Substitutions in an antibody Fv against a Flammeovirga protein

The target was a muconolactone isomerase domain-containing protein from Flammeovirga.

Target sequence: MKFIVEIILPEVLDQELIDLLPSQYQEIGEMMNEGIISSFMLSDNAQRAWITIDATSEEEVDNILAAFKLYDFVDMKIMELSIAEMASPTVPTFSLN

Starting Fv, numbered sequentially along each chain: VH: EVQLQQSGAELVRPGALVKLSCKASGFTRSPRSFHWVKQRPEQGLEWIGWILPKNGKTIYDPRFRGKASITADTSSNTAYLQLSSLTSEDAAVYYCATRRGGRRFLLEYWGQGTTLTVSA VL: DIQMTQSPSSLFASLGGKVTITCKASQDIDDMLAWFQHKPGKGPRLLIHYADYLEPGIPSRFSGSGSGRDYSFSISNLEPEDIATYYCLQYYNGPTFGGGTKLEIK

Predicted structure:
Amino acid sequence: MKFIVEIILPEVLDQELIDLLPSQYQEIGEMMNEGIISSFMLSDNAQRAWITIDATSEEEVDNILAAFKLYDFVDMKIMELSIAEMASPTVPTFSLN
Amino acid sequence: EVQLQQSGAELVRPGALVKLSCKASGFTRSPRSFHWVKQRPEQGLEWIGWILPKNGKTIYDPRFRGKASITADTSSNTAYLQLSSLTSEDAAVYYCATRRGGRRFLLEYWGQGTTLTVSA
Amino acid sequence: DIQMTQSPSSLFASLGGKVTITCKASQDIDDMLAWFQHKPGKGPRLLIHYADYLEPGIPSRFSGSGSGRDYSFSISNLEPEDIATYYCLQYYNGPTFGGGTKLEIK
């Protein structure tokens, strides 16, 4: 099954959260290389991000997300997808905001 | 079965200090946060603050700064609420709660409440 | 600080009837609103989150709606077990509750 996760950053980013961003982005890139995360999207204002995760249940998705460095600093909404299609495979290039 | 077991009712004098407890059990993993909520009949429910037990980080509602102190003991899965300089305004039922997964402020599981009475 | 204005403060209704409770937020809270049932001697029980998502095991006669700042909660086919106080909670940021609605059923 495939899930989309909406990650919602707080309106005011404290320095502790800002300091975690580089290592969190690196970790997401590693999970994409392992096939755990299949896509990563970030809004223009960097207030929201979306990732897609292949998992067997929402509980498994939450367990994966609980390992994120950001988990206690942001809010996450999990939704199961019935359809998720990508235009073409590419080698992801991870970038910081 | 997930449970938050709170300490028993307290009767205290004005100006005193009290420490309430909340022990988590039945969770697959230790709770990542504990919240405290105050209830008075005419004031409803008021969020006091939260603690992240792993690193001890706390955040308080401004109305409770200087009144409330939240601590936790990760080895016993227990959170504590300390209230200082007690007045009749502090007489209330106090609840602990835990969050729903990745939603930090959605209070899913609640304790049974602890009644605090402040004697005249 | 997000203020939640809940109306009414109390309700009287008949068994089998329907009631509606409203909460208004002082700002847009992106549907991050929950509804709780609270009975004496127990902790509050989560009924609805994200404004309209019914929790597992909660009867379908409970419902929520709304967006932005304006939210509603309804109970249809009222039963004696619905006697309780009901609260909304915004969880967009540091959480705040509505003032509560005490429901009494004849």

All structures and binding outcomes here were predicted by computer rather than measured.

1. The first step was H:L52→N + L:Y53→R (H: and L: mark the binder's heavy and light chains; target residues have no prefix). H:L52 in CDR-H2 lay against D72, while L:Y53 in CDR-L2 had no consistent partner. The computed result was weaker binding than the starting design, which remained the reference, meaning the best design so far. No reliable complex emerged, so neither substitution could be singled out.

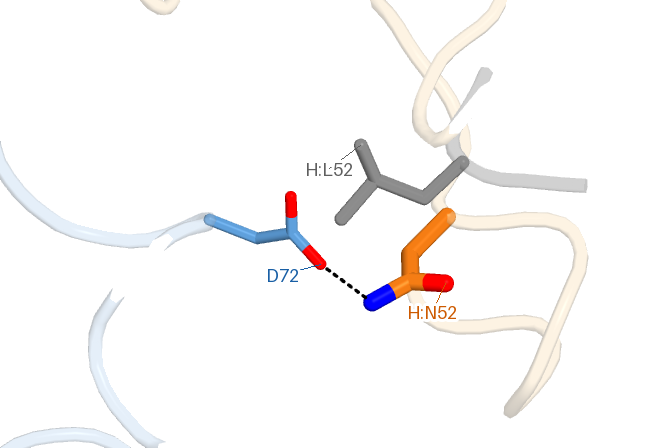
H:L52→N beside D72, with the old side chain in gray, the new one in orange and the target in blue. The close-ups each come from a single predicted structure, whose polar contacts are dashed; some don't hold up in repeat predictions, and the text doesn't count them.

2. H:R99→A + H:F105→R changed CDR-H3. H:R99 had packed against Y71, hydrogen-bonded to its backbone and formed a salt bridge with D72, whereas H:F105 only grazed D75. The pair was predicted to compromise affinity severely. The binding geometry was uncertain, but alanine could supply none of the arginine's polar contacts, a plausible part of the cost.

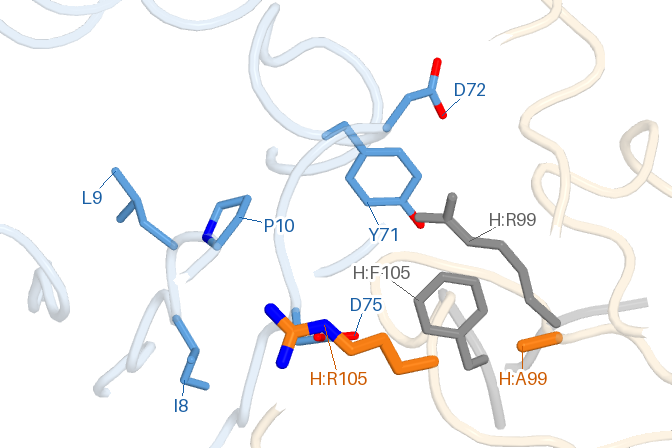
H:R99→A + H:F105→R, with target residues including P10, Y71, D72 and D75.

3. H:R32→F replaced a CDR-H1 arginine that rested on Y71 and paired with D72, both in a target loop. Applied to the reference, it yielded a looser predicted binder. The new contacts could not be established. A phenyl ring might still pack against tyrosine, so the missing positive charge was the likelier problem.

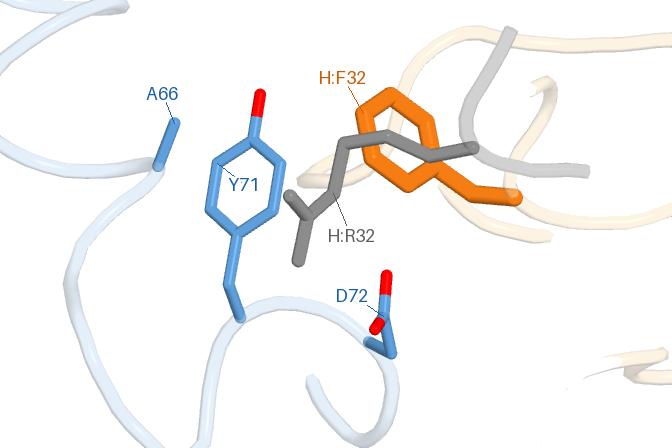
H:R32→F near the target's A66, Y71 and D72.

4. H:R29→N + H:K57→N neutralized two basic residues. H:R29 in CDR-H1 brushed N63, and H:K57 in CDR-H2 formed a salt bridge with E16. Once both were made, the modelled interaction was badly undermined, with no dependable placement of the Fv. Reduced attraction to an acidic surface was a reasonable explanation, though the share of each substitution was unknown.

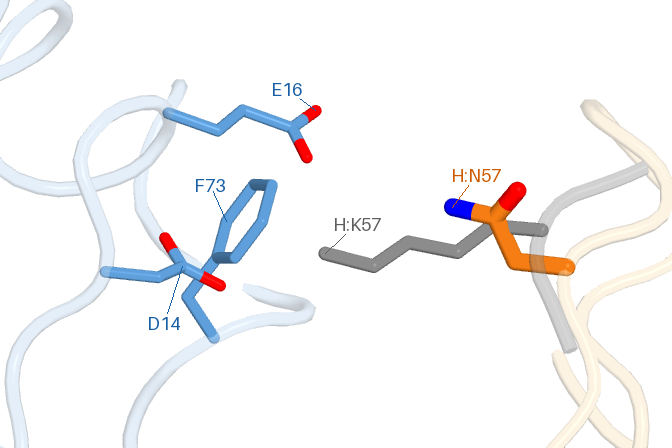
H:K57→N with the target's D14, E16 and F73.

5. H:G102→R added a side chain to a CDR-H3 position whose backbone hydrogen-bonded to Y71 and to the backbone of M76. Binding was computed to be weaker, and the complex was too uncertain to interpret. Glycine tolerates backbone angles that other residues resist, which may have helped the loop meet the target strand carrying M76.

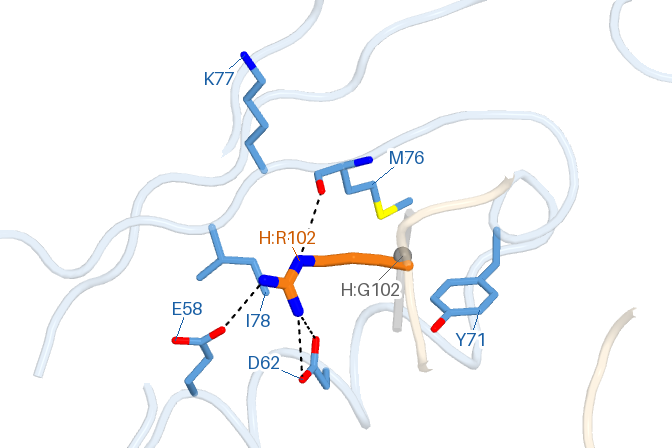
H:G102→R among target residues including E58, D62, Y71 and M76.

6. H:R32→Q + H:R99→Y exchanged both arginines that lay against Y71 and formed salt bridges with D72. The substitutions sharply reduced predicted affinity and left no trustworthy bound structure. Glutamine and tyrosine can donate hydrogen bonds but are neutral, suggesting that polarity alone was not enough around D72.

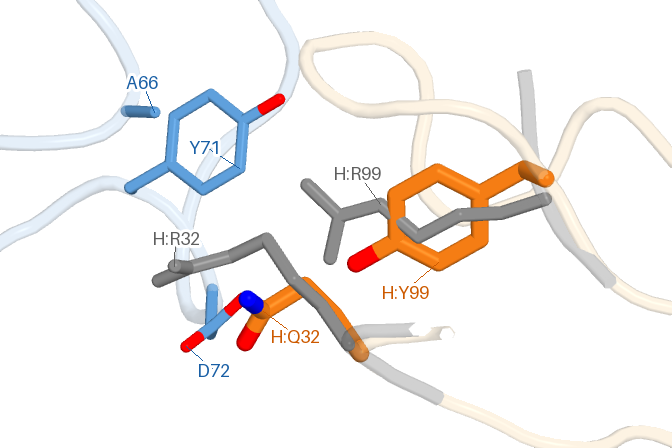
H:R32→Q + H:R99→Y beside the target's A66, Y71 and D72.

7. H:G102→M put a flexible, uncharged side chain on the glycine that bonded to Y71 and M76. This yielded a far looser binder in the prediction, without a well-defined binding mode. Since methionine and arginine both did worse than glycine, added bulk or lost backbone freedom seemed a better explanation than charge.

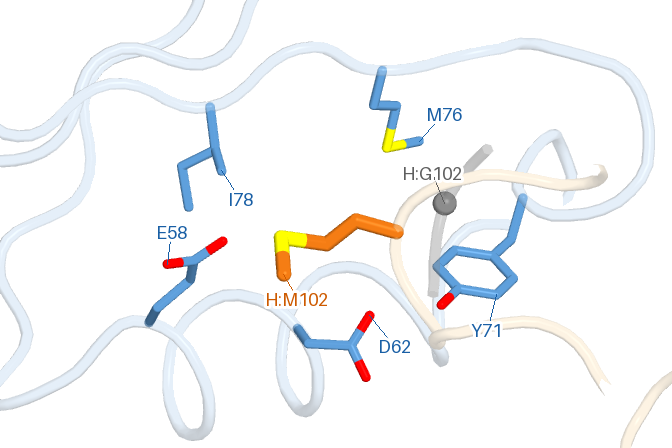
H:G102→M with the target's E58, D62, Y71, M76 and I78.

8. H:R29→F + H:L52→D altered the arginine that skimmed N63 and the leucine that sat against D72. With both in place, the predicted interaction was greatly weakened. No contacts could be assigned with confidence. An aspartate near D72 might have been repelled, but the phenylalanine could also have contributed.

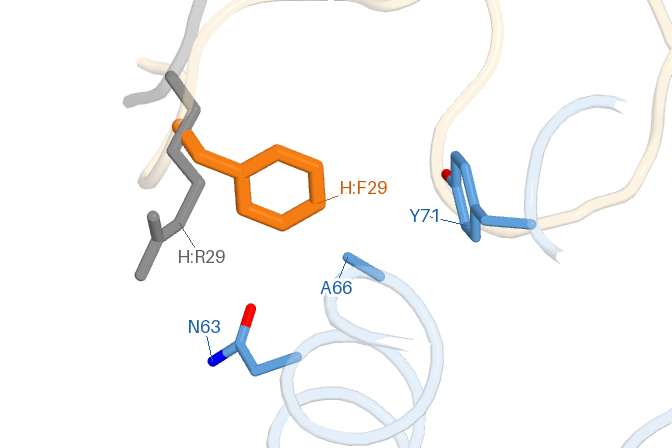
H:R29→F near the target's N63, A66 and Y71.

9. H:R103→F + L:Y53→R changed two loosely engaged residues. H:R103 in CDR-H3 only skirted the strand from D75 to I78, and L:Y53 had no stable contact. Much tighter binding was computed, and this design became the reference. H:F103 packed against D75 and K77, although the hydrogen bonds from H:G102 to Y71 and from H:R104 to the V74 backbone disappeared. L:R53 sat close to the similarly charged K77. The ring plausibly fitted the strand better than arginine had, but this step alone could not apportion the gain.

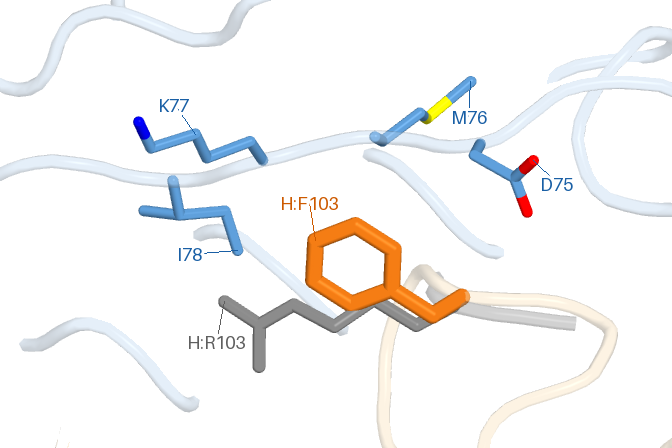
H:R103→F along the target's D75, M76, K77 and I78.

10. H:G102→R was tried on the new reference, where the glycine retained its backbone bond to M76. The substitution was predicted to compromise affinity. The arginine kept that bond, formed salt bridges with E58 and D62, and packed against Y71, M76 and I78. Elsewhere, however, H:R29 lost a salt bridge to D62, H:R32 lost a bond to the A66 backbone, and H:F103 came off D75. The long side chain may have gained its partners at its neighbours' expense.

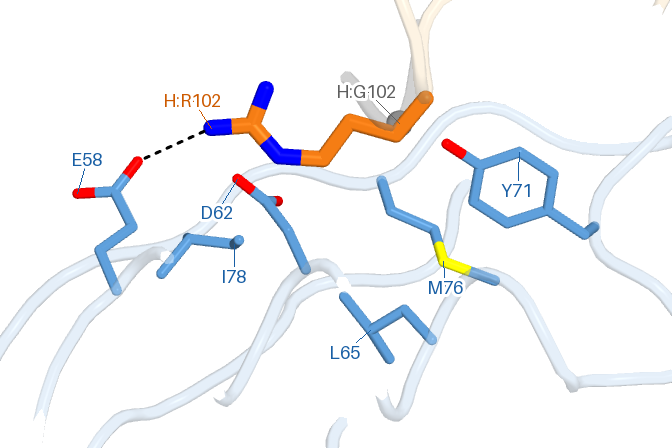
H:G102→R amid the target's E58, D62, L65, Y71, M76 and I78.

11. H:G102→R + H:F103→R replaced the glycine bonded to M76 and the ring lying on D75 and K77. Together they yielded a much looser predicted binder, with no convincing docked arrangement. The drop exceeded that for H:G102→R alone, which supported a real contribution from H:F103, at least in this background.

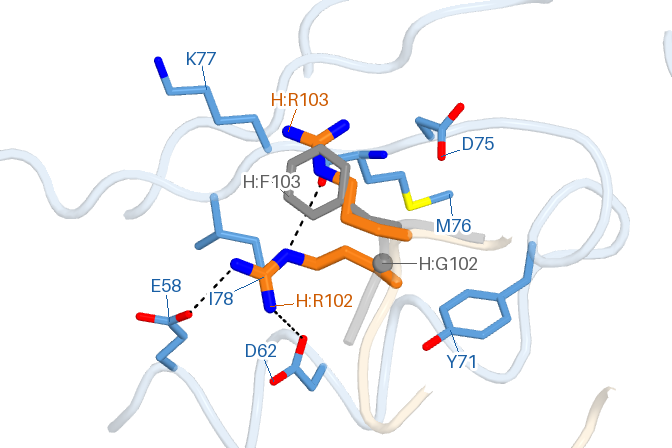
H:G102→R + H:F103→R, with target residues including E58, D62, D75 and K77.

12. H:R99→A + H:G102→R changed the arginine holding Y71 and D72, along with the glycine paired with M76. Once these were made, the modelled interaction was severely undermined. H:R102 again reached E58 and D62, while H:A99 made no lasting contact. The larger loss than in step 10 suggested that H:R99 was an anchor that salt bridges elsewhere could not replace.

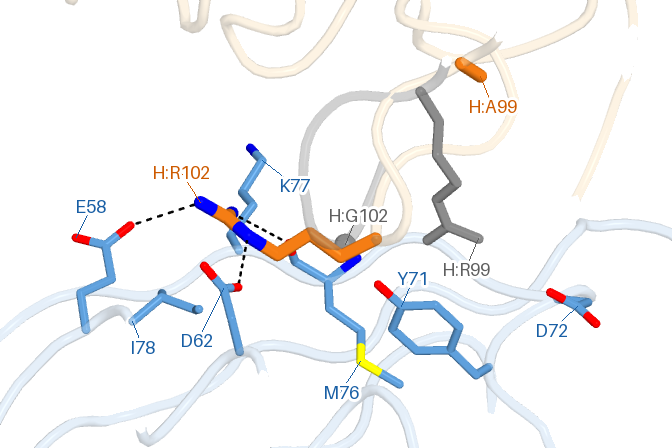
H:R99→A + H:G102→R, with target residues including E58, D62, Y71 and D72.

13. H:K57→H replaced a lysine that formed salt bridges with both D14 and E16 in the reference. The calculation gave weaker binding. Histidine made only glancing contact with D14, and L:Y92 stopped packing against E11, though CDR-H3 gained contacts with Y71 and D75. Being shorter and mostly neutral, histidine was probably a poor match for the acidic pair.

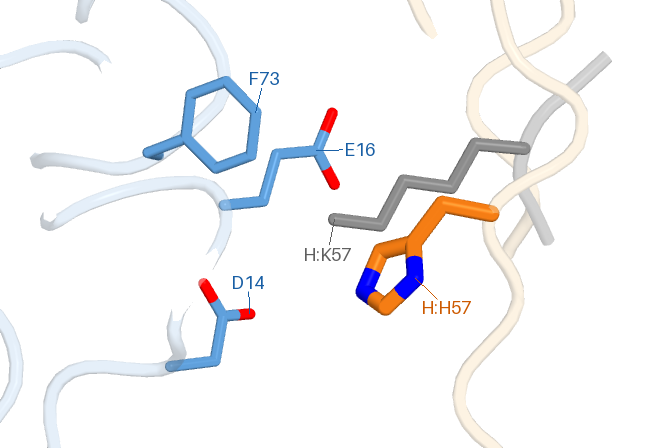
H:K57→H beside the target's D14, E16 and F73.

14. L:D30→W swapped out a CDR-L1 aspartate that formed a salt bridge with R48, on a target strand. The substitution left predicted affinity about the same and was not carried forward. Tryptophan merely brushed R48, so the salt bridge apparently contributed little overall, as often happens when water competes for the charges.

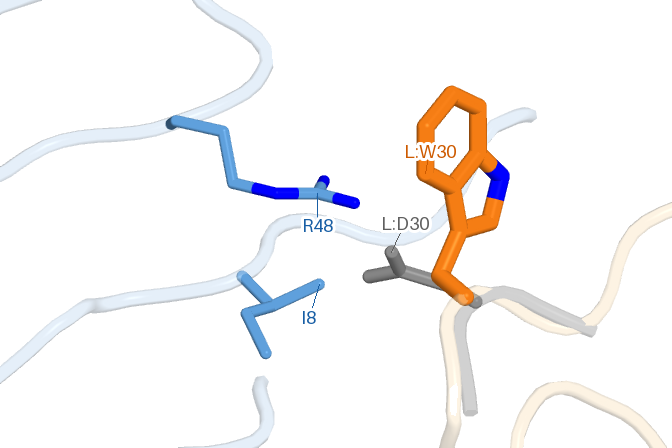
L:D30→W near the target's I8 and R48.

15. L:Y50→N shortened a CDR-L2 side chain that packed against K77. It yielded a tighter predicted binder, which became the reference. Asparagine hardly reached K77, but H:G102 regained its bond to Y71, and H:R104 packed against D75 while losing its bond to the F73 backbone. L:R53 was no longer close to K77's positive charge, and in this design it engaged E58 and the I78 backbone. The benefit was probably indirect, with the smaller residue letting nearby loops settle.

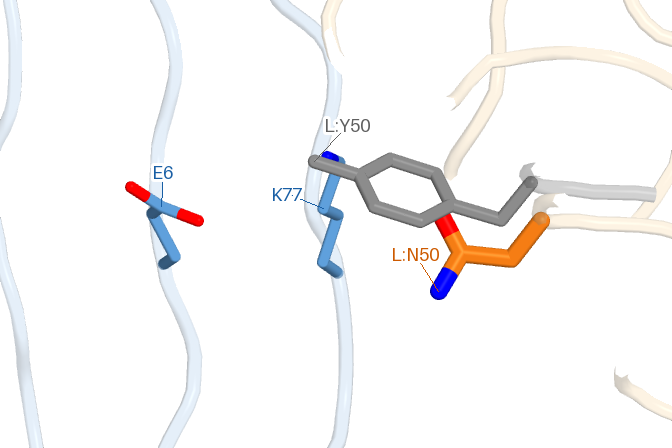
L:Y50→N with the target's E6 and K77.

16. H:R104→K + L:M32→V changed two residues that met at D75. H:R104 in CDR-H3 lay along D72 through D75, holding D75 by a salt bridge and a backbone hydrogen bond, while L:M32 in CDR-L1 rested on D75 and K77. With both made, the computed interaction was far weaker. Lysine kept only the backbone bond, valine had no regular contact, and the salt bridges from H:K57 to E16 and L:D30 to R48 were lost. Conserving charge and hydrophobicity was not sufficient, perhaps because arginine's flat guanidinium group, methionine's reach or both mattered.

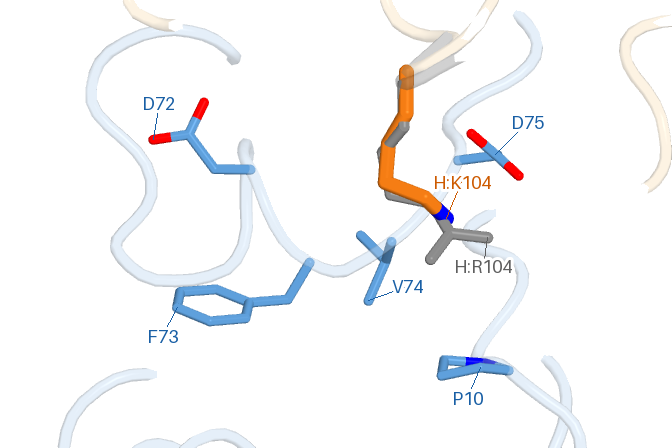
H:R104→K beside the target's P10 and D72 through D75.

17. H:G102→Y replaced the glycine whose backbone now bonded to D62, Y71 and M76. Weaker binding was computed. Tyrosine hydrogen-bonded to D62 and packed against D62, L65, Y71, M76 and I78, but H:R32 lost its bond to A66, and L:R53 lost its links to E58 and I78. As with arginine, and possibly methionine, filling this space seemed to disturb the surrounding fit.

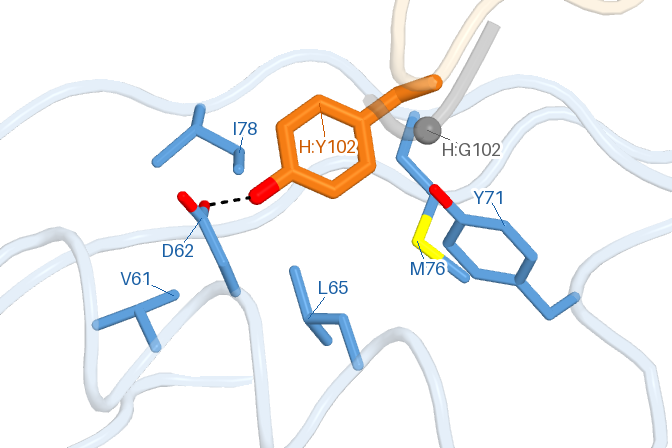
H:G102→Y among target residues including D62, L65, Y71, M76 and I78.

18. L:Y92→F removed the hydroxyl from a CDR-L3 tyrosine that hydrogen-bonded to E11 and packed against it. The substitution was predicted to leave affinity roughly unchanged, and the reference was kept. Phenylalanine touched E11 and D75 only lightly, implying that the hydrogen bond was dispensable.

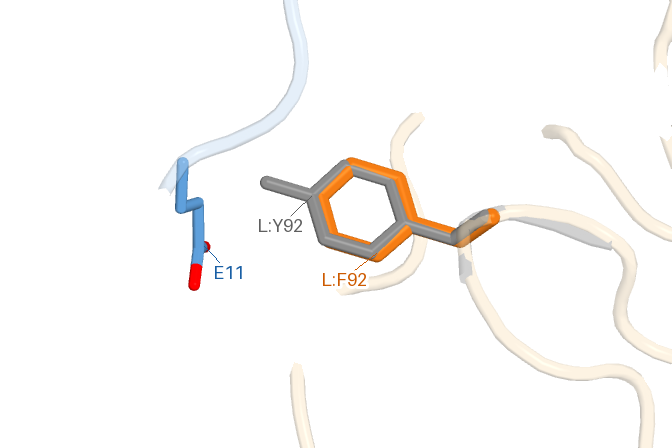
L:Y92→F next to the target's E11.

The best design overall came from step 15 and carried H:R103→F + L:Y50→N + L:Y53→R. It had a confidently modelled interface and was predicted to bind much more tightly than the starting Fv.

Final sequence: VH: EVQLQQSGAELVRPGALVKLSCKASGFTRSPRSFHWVKQRPEQGLEWIGWILPKNGKTIYDPRFRGKASITADTSSNTAYLQLSSLTSEDAAVYYCATRRGGFRFLLEYWGQGTTLTVSA VL: DIQMTQSPSSLFASLGGKVTITCKASQDIDDMLAWFQHKPGKGPRLLIHNADRLEPGIPSRFSGSGSGRDYSFSISNLEPEDIATYYCLQYYNGPTFGGGTKLEIK

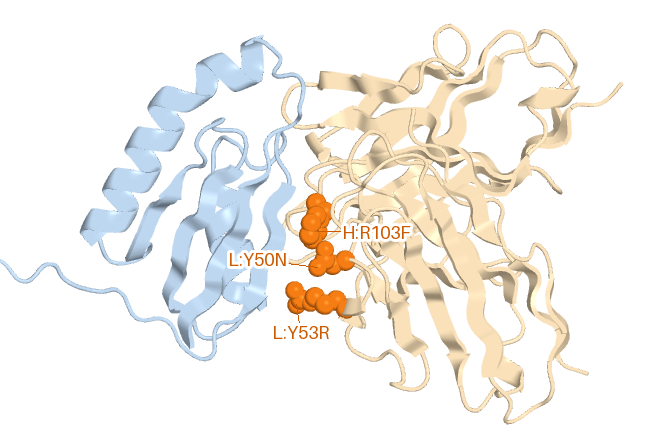
The whole final complex, with the target in pale blue, the binder in pale orange and the side chains that differ from the start as orange spheres.

The predictions favored a binder centred on the target's loop and strand from Y71 to I78, with positive side chains meeting its acidic residues. That meant arginines at H:32 and H:99 for Y71 and D72, supported by lysine at H:57 for the separate D14 and E16 pair. Along the strand, they favored glycine at H:102 for backbone pairing with M76, phenylalanine at H:103 against M76 and K77, and the smaller asparagine over tyrosine at L:50. H:R104 and L:M32 around D75, H:L52 on D72, H:R29 by D62 and L:R53 by E58 also belonged to the preferred interface, though each was changed only alongside another substitution. L:D30 and L:Y92 each tolerated the replacement tried.

The predictions argued against removing the basic anchors, or assuming that chemically similar residues would preserve the fit around D75. They also disfavored every side chain tried at H:102, even those that made extra contacts of their own.